Editing a nanobody against Corynebacterium arsenate reductase

The target was a glutaredoxin-type arsenate reductase from Corynebacterium, possibly a single domain of it. The site spanned several loops and neighbouring helices.

Target sequence: MITIYHNSHCSKSRAALEFLQDRGGEDVQIINYLSSPPSEDALRELLRKAGLTPHQAIRTNEQLYQELGLSPETSDDELIATMVKHPQLIQRPFVSTDKGVRLARPMEVIEEIL

Starting nanobody (VHH): EVQLVESGGGLVQAGGSLRLSCAASGFTVSDYLMGWYRQAPGKQRVVVASIDDEGNIFYSNSVKGRFTISRDNAKNTVYLQMNSLKPEDTAVYYCAKNGDDGDNWLPAYMAYWGQGTQVTVSS

All structures were computed, so read every effect on binding as a prediction, not a measurement. Numbering is sequential along each chain, not an antibody scheme, and residues are the nanobody's unless marked as the target's. Each variant was made from and compared with the parent, the best design up to that point.

1. Asn56Tyr in CDR2 with Trp105Pro in CDR3 ranked worse than the starting design. Neither molecule could be placed reliably on the target, so contacts offered no explanation.

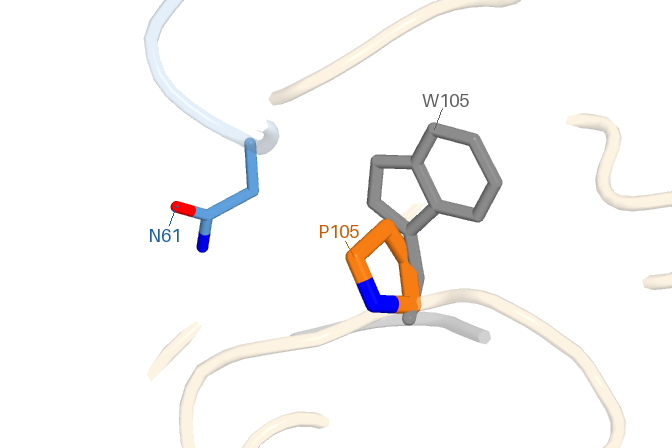
Trp105Pro near target Asn61, with the old binder laid onto the new pose (old side chain gray, new orange, target residues blue). In every panel, a dashed line is a polar contact in that particular model; only those that persist from model to model count as bonds in the text.

2. With Tyr59Gln in CDR2 and Leu106Gln and Tyr109His in CDR3, predicted affinity fell. The binding mode stayed uncertain, leaving the cause unknown, and the starting design remained the parent.

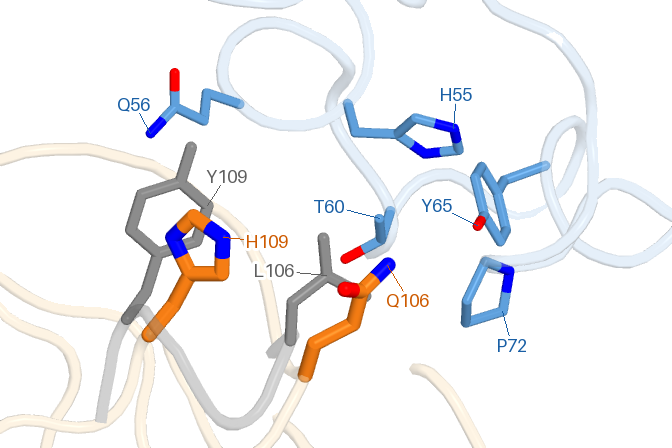
Leu106Gln and Tyr109His with target His55, Gln56, Thr60, Tyr65 and Pro72.

3. Phe58Ser in CDR2 with Trp105Ser ranked better and became the parent. A well-defined pose appeared: both serines lay against target Asn61, and Ser105 hydrogen-bonded to target Thr60 through side chain and backbone. Shedding aromatic bulk may have let the loops approach this polar stretch, though neither edit was tested alone.

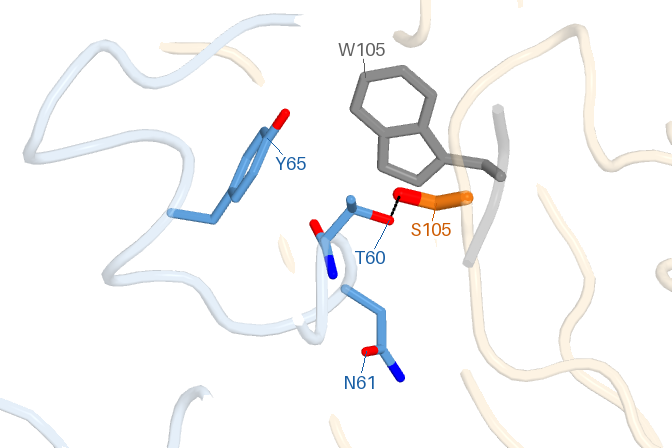
Trp105Ser with target Thr60, Asn61 and Tyr65.

4. The CDR3 edits Asp101Gln, Asp103Thr and Ser105Val ranked lower. In the parent, Asp101 rested against target Lys12, Arg105 and Pro106, while Asp103 formed salt bridges with target Arg59 and Arg92. The variant had no dependable pose, plausibly because it lost two negative charges facing a basic surface, along with the Ser105 hydroxyl.

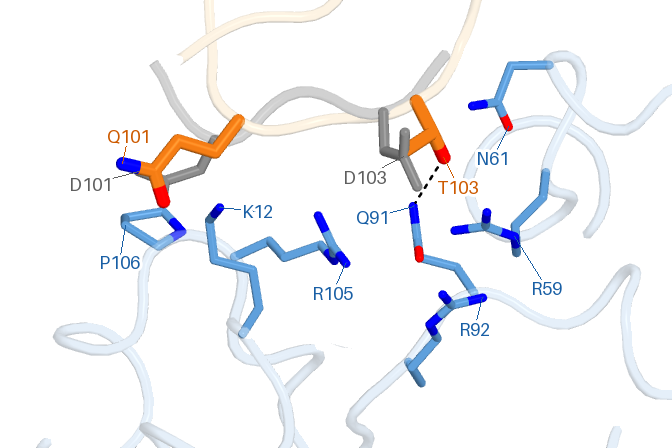
Asp103Thr and Asp101Gln with target Lys12, Arg59, Arg92 and Arg105.

5. Asp52Ala and Glu54Leu in CDR2 made predicted affinity fall sharply. Asp52 had paired with target Arg59 and hydrogen-bonded to target Asn61, and Glu54 had engaged target Arg92 and the backbone of target Ser11. Hydrocarbon side chains can supply none of these bonds, which probably explained why the pose became uncertain.

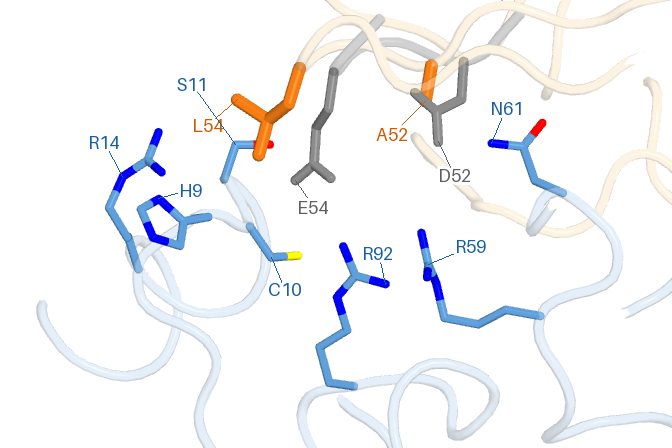
Glu54Leu and Asp52Ala with target Ser11, Arg59, Asn61 and Arg92.

6. A variant carrying Ile57Thr and Ser58Tyr in CDR2 and Asn104Tyr in CDR3 ranked far worse. Ile57 had only grazed target Gln63, but Ser58 had sat against target Asn61 and Asn104 had hydrogen-bonded to target Thr60. The tyrosines may have crowded that loop, though no reliable pose was available to check.

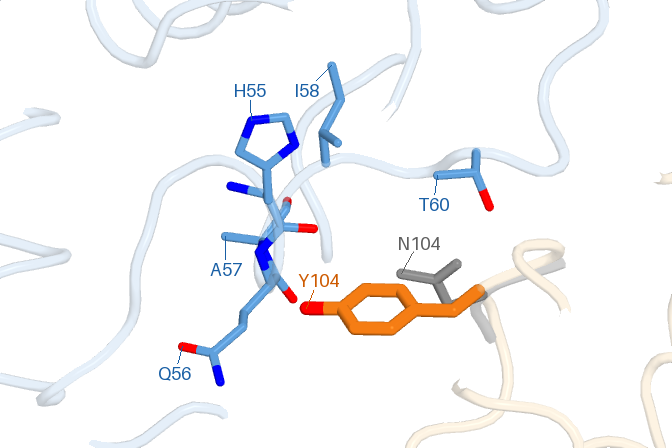
Asn104Tyr near target His55, Gln56 and Thr60, with the variant laid onto the earlier design's pose.

7. Combining Leu33Phe in CDR1, Asp53Lys in CDR2 and Ser105Arg ranked far lower. Leu33 and Ser105 had both touched target Asn61, and Asp53 had brushed target Ser11. The variant found no clear placement, perhaps because the site's arginines and lysine repelled the added positive charge.

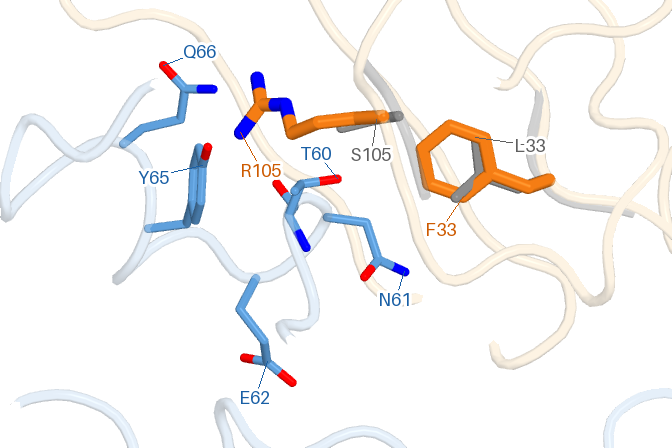
Ser105Arg and Leu33Phe near target Thr60, Asn61 and Glu62, with the variant laid onto the earlier design's pose.

8. After Asp52Tyr, Ser58Leu and Asp103Tyr, predicted affinity fell steeply. Both carboxylates that had paired with target Arg59 became bulky neutral rings, and the pose was no longer trustworthy. Lost charge and crowding could each have contributed.

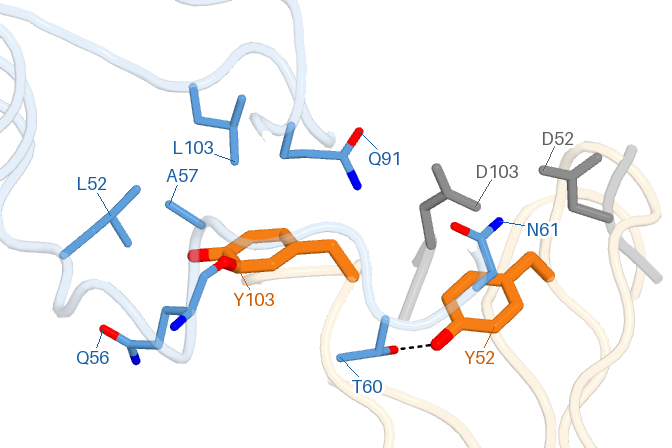
Asp103Tyr and Asp52Tyr with target Gln56, Thr60, Asn61 and Gln91.

9. With Glu54Asp, Asn56Ser and Ser105Phe, predicted affinity rose, and all three were carried forward. The shorter Asp54 bridged to target Arg59 as well as Arg92 and touched target His9, although it sat near the like-charged target Glu62. Ser56 hydrogen-bonded to that glutamate, replacing Asn56's bond to the backbone of target Asn61. Phe105 still touched target Asn61, but positions 104 and 105 lost their hydrogen bonds to target Thr60. Better charge pairing, including a new bridge from Asp52 to target Arg92, may have outweighed the losses.

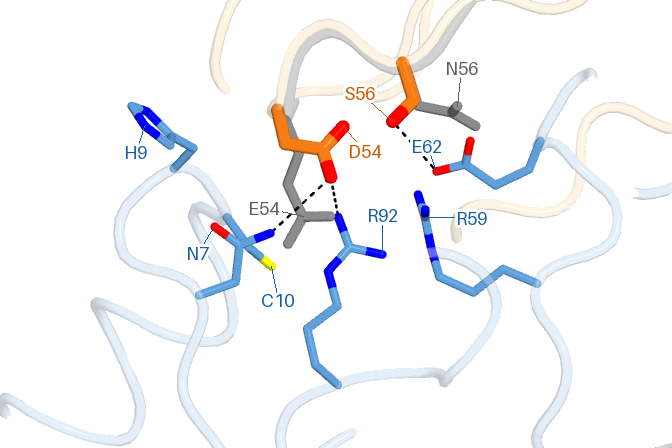
Glu54Asp and Asn56Ser near target His9, Arg59, Glu62 and Arg92, with the old binder laid onto the new pose.

10. Asn98Ser, Gly102Ile and Phe105Asn, all in CDR3, ranked far better and gave the next parent. Asn105 restored hydrogen bonding to target Thr60, while position 98 still made no steady contact and position 102 still only skimmed target Arg105. Elsewhere, Asp54 settled against target Cys10 and hydrogen-bonded to target Ser11, as Asp31 lost its backbone bonds to target Ser11 and Lys12 and Asp52 its bridge to target Arg92. The polar amide at 105 was a plausible contributor, but it was not isolated.

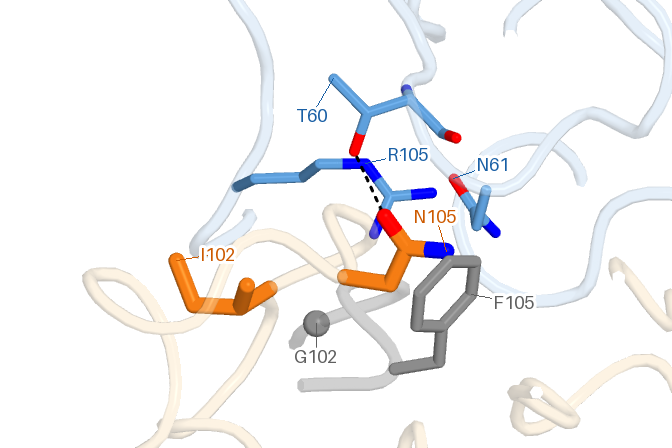
Phe105Asn and Gly102Ile with target Thr60, Asn61 and Arg105.

11. Asp54Asn, Tyr59Asn and Asp103Asn together ranked far worse. Both aspartates had paired with target Arg92, whereas Tyr59 had bonded to target Gln63 through its backbone. Asparagine keeps roughly the shape of aspartate without the charge, so the loss of a clear pose suggested that charge itself mattered.

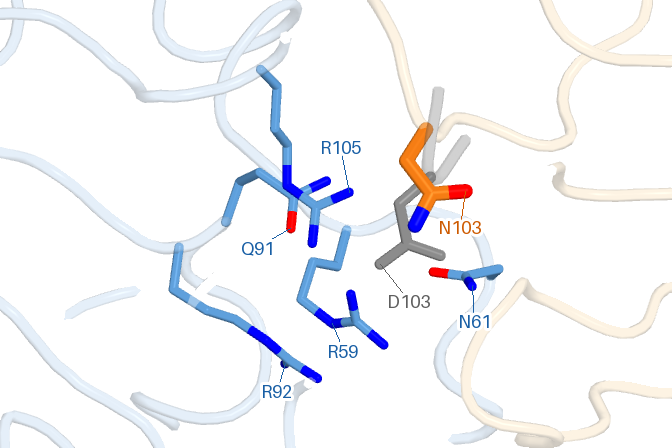
Asp103Asn with target Arg59, Asn61, Gln91, Arg92 and Arg105.

12. With Ile57Thr, Ser58Tyr and Asn105Pro, predicted affinity fell a long way. Thr57 stayed peripheral, and Tyr58 left target Asn61 for target Gln63 and Gln66, hydrogen-bonding to the latter. Pro105, which has neither a backbone NH nor a polar side chain, lost the bonds to target Thr60. Asp54 also let go of target Cys10 and Ser11, suggesting a wider shift.

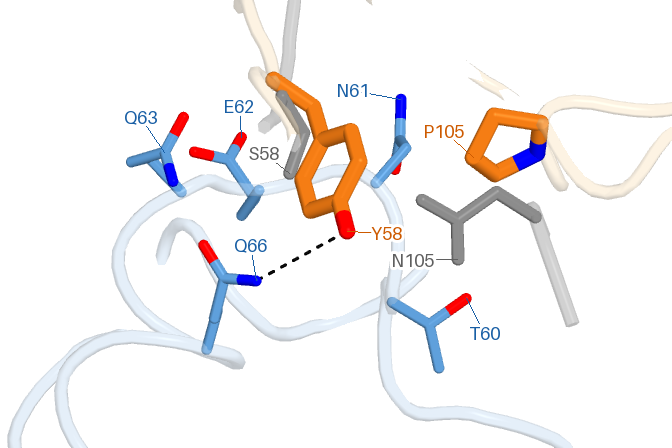
Ser58Tyr and Asn105Pro with target Thr60, Asn61, Gln63 and Gln66.

13. Ser58Tyr and Asn105Pro, now joined by Ala108Glu in CDR3, ranked far lower. Position 108 made no lasting contact before or after. Tyr58 again bonded to target Gln66, while Pro105 lost target Thr60 and Asp54 lost target Ser11. The repeat pointed to the shared pair of edits without separating them.

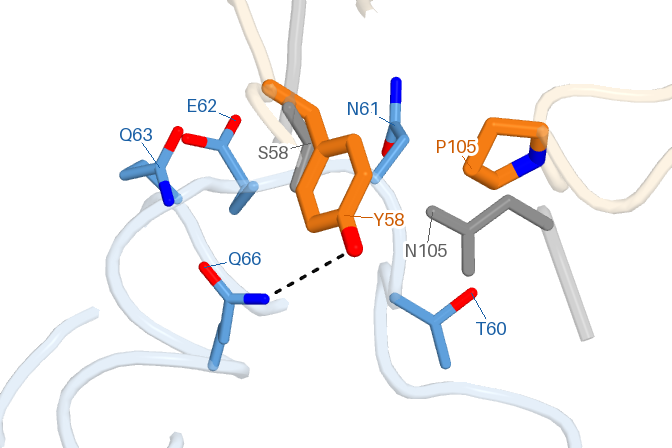
Ser58Tyr and Asn105Pro beside target Thr60, Asn61, Glu62 and Gln66.

14. The variant with Asp52Leu, Asp101Gln and Ile102Asp ranked much worse. Leu52 merely touched target Asn61, without the hydrogen bond or the bridge to target Arg59. Gln101 kept its backbone bond to target Arg105 but lost the bridge to target Lys12, and Asp102 found no steady partner. New bridges from Asp53 to target Lys12 and from Asp103 to target Arg105 apparently did not compensate.

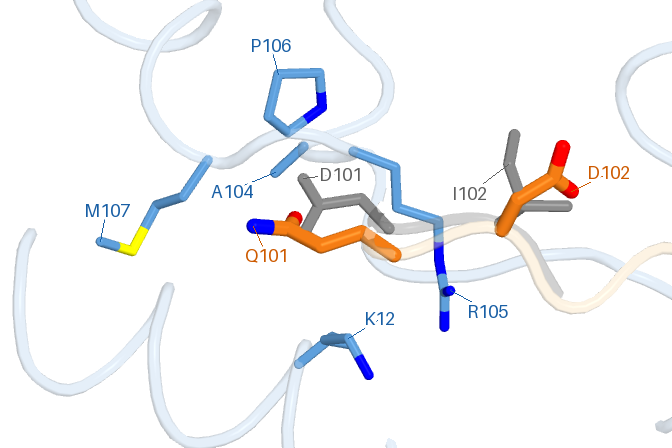
Asp101Gln and Ile102Asp with target Lys12, Arg105 and Pro106.

15. For Leu33Asn with Asp103Ser, predicted affinity fell sharply. Asn33 gained a hydrogen bond to target Asn61. Ser103 retained only the backbone bond to target Gln91, giving up target Arg59, Asn61 and Arg92. A neutral hydrogen bond was probably a poor trade for those salt bridges.

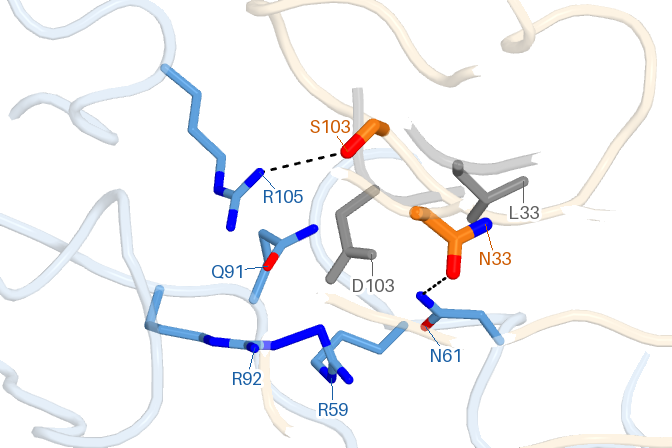
Asp103Ser and Leu33Asn with target Arg59, Asn61, Gln91 and Arg92.

16. Ser50Gly and Asp53Asn in CDR2, with Asp103Thr, ranked far worse. Position 50 remained marginal and Asn53 kept the bond to target Ser11, but Thr103 held only the backbone bond to target Gln91. Asp54 and Asp101 lost their salt bridges too. The missing carboxylate at 103 seemed the likeliest cause.

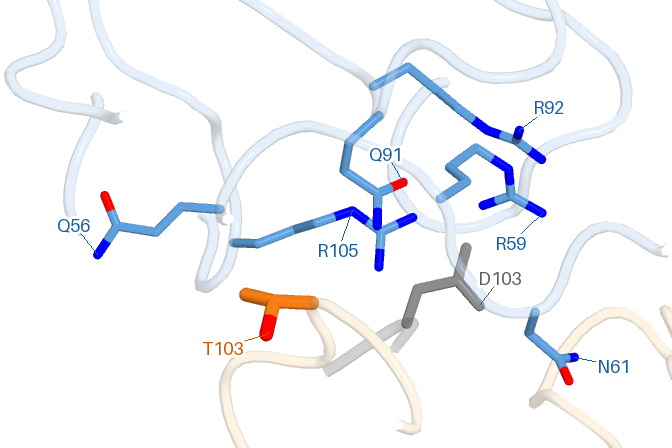
Asp103Thr with target Arg59, Asn61, Gln91 and Arg92.

17. Asp54Gly, Ser56Ile and Ser58Asn ranked much lower. Glycine removed the side chain that had engaged target Cys10, Ser11 and Arg92, and isoleucine put a hydrophobic group where Ser56 had brushed target Arg59 and Glu62. Either could have hurt, as could enlarging Ser58, but the pose was too uncertain to tell.

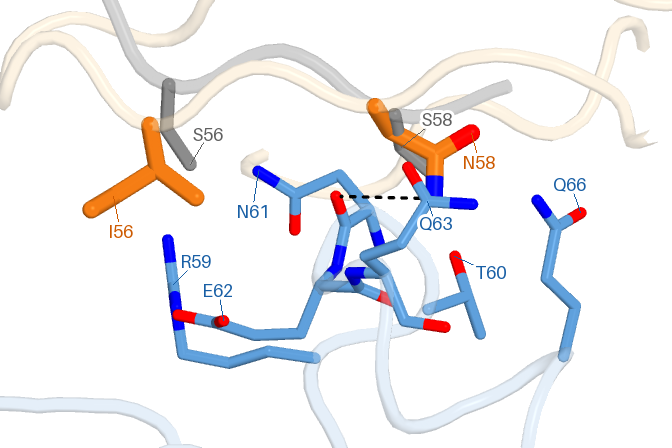
Ser58Asn and Ser56Ile with target Arg59, Asn61, Glu62 and Gln63.

18. With Ile57Leu, Ser58Phe and Asp103Ser, predicted affinity fell. Leu57 stayed at the rim, Phe58 spread across target Asn61, Gln63 and Gln66, and Ser103 lost the bridges to target Arg59 and Arg92. The broader packing and a new bridge from Asp52 to target Arg92 may have cushioned that loss.

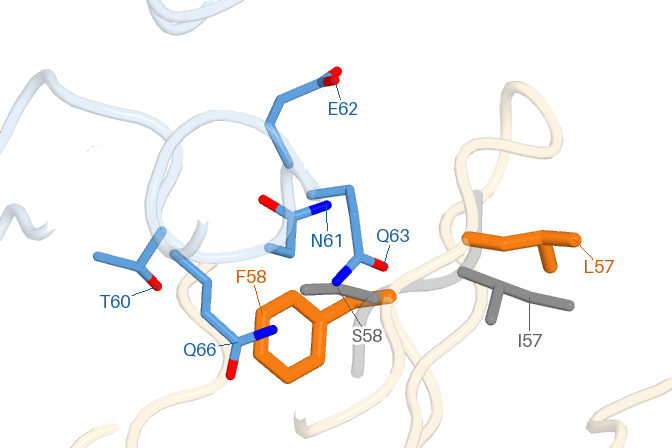
Ser58Phe and Ile57Leu with target Asn61, Gln63 and Gln66.

The best design overall was variant 10, which ranked far better than the start and had a confidently predicted interface. It carried Glu54Asp, Asn56Ser, Phe58Ser, Asn98Ser, Gly102Ile and Trp105Asn.

Final sequence: EVQLVESGGGLVQAGGSLRLSCAASGFTVSDYLMGWYRQAPGKQRVVVASIDDDGSISYSNSVKGRFTISRDNAKNTVYLQMNSLKPEDTAVYYCAKSGDDIDNNLPAYMAYWGQGTQVTVSS

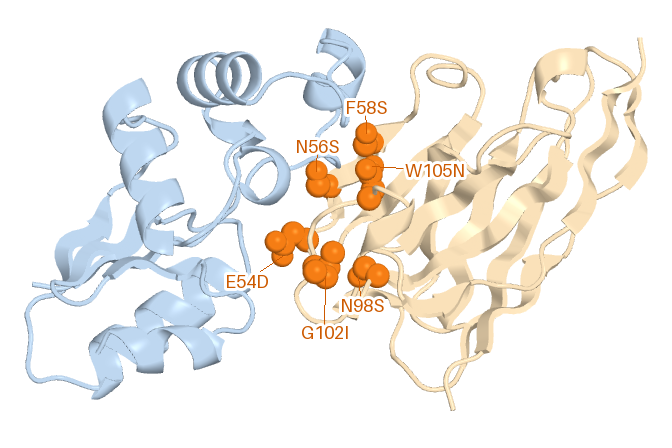
The whole final complex, target pale blue and binder pale orange, with side chains that differ from the start as orange spheres.

The predictions favored well-placed carboxylates facing the target's basic residues: Asp52 against target Arg59, Asp54 against target Arg92 and Ser11, Asp103 against both arginines, and Asp101 against target Lys12. Every variant that neutralized one of these ranked lower, although always alongside other edits.

Around target Thr60 and Asn61, they favored compact polar side chains: Ser58, plus Asn104 and Asn105 for hydrogen bonding, with Leu33 packing alongside. Phenylalanine at 105 appeared in an improved variant, so polarity there looked like a preference rather than a requirement. The nanobody's framework extended the interface, with its Asn61 bonding to the backbone of target Gln66 and its Lys64 pairing with target Glu67.

The predictions argued against removing the key acids, adding positive charge at 53 and 105, placing proline at 105, or enlarging position 58, even where a larger side chain made new contacts.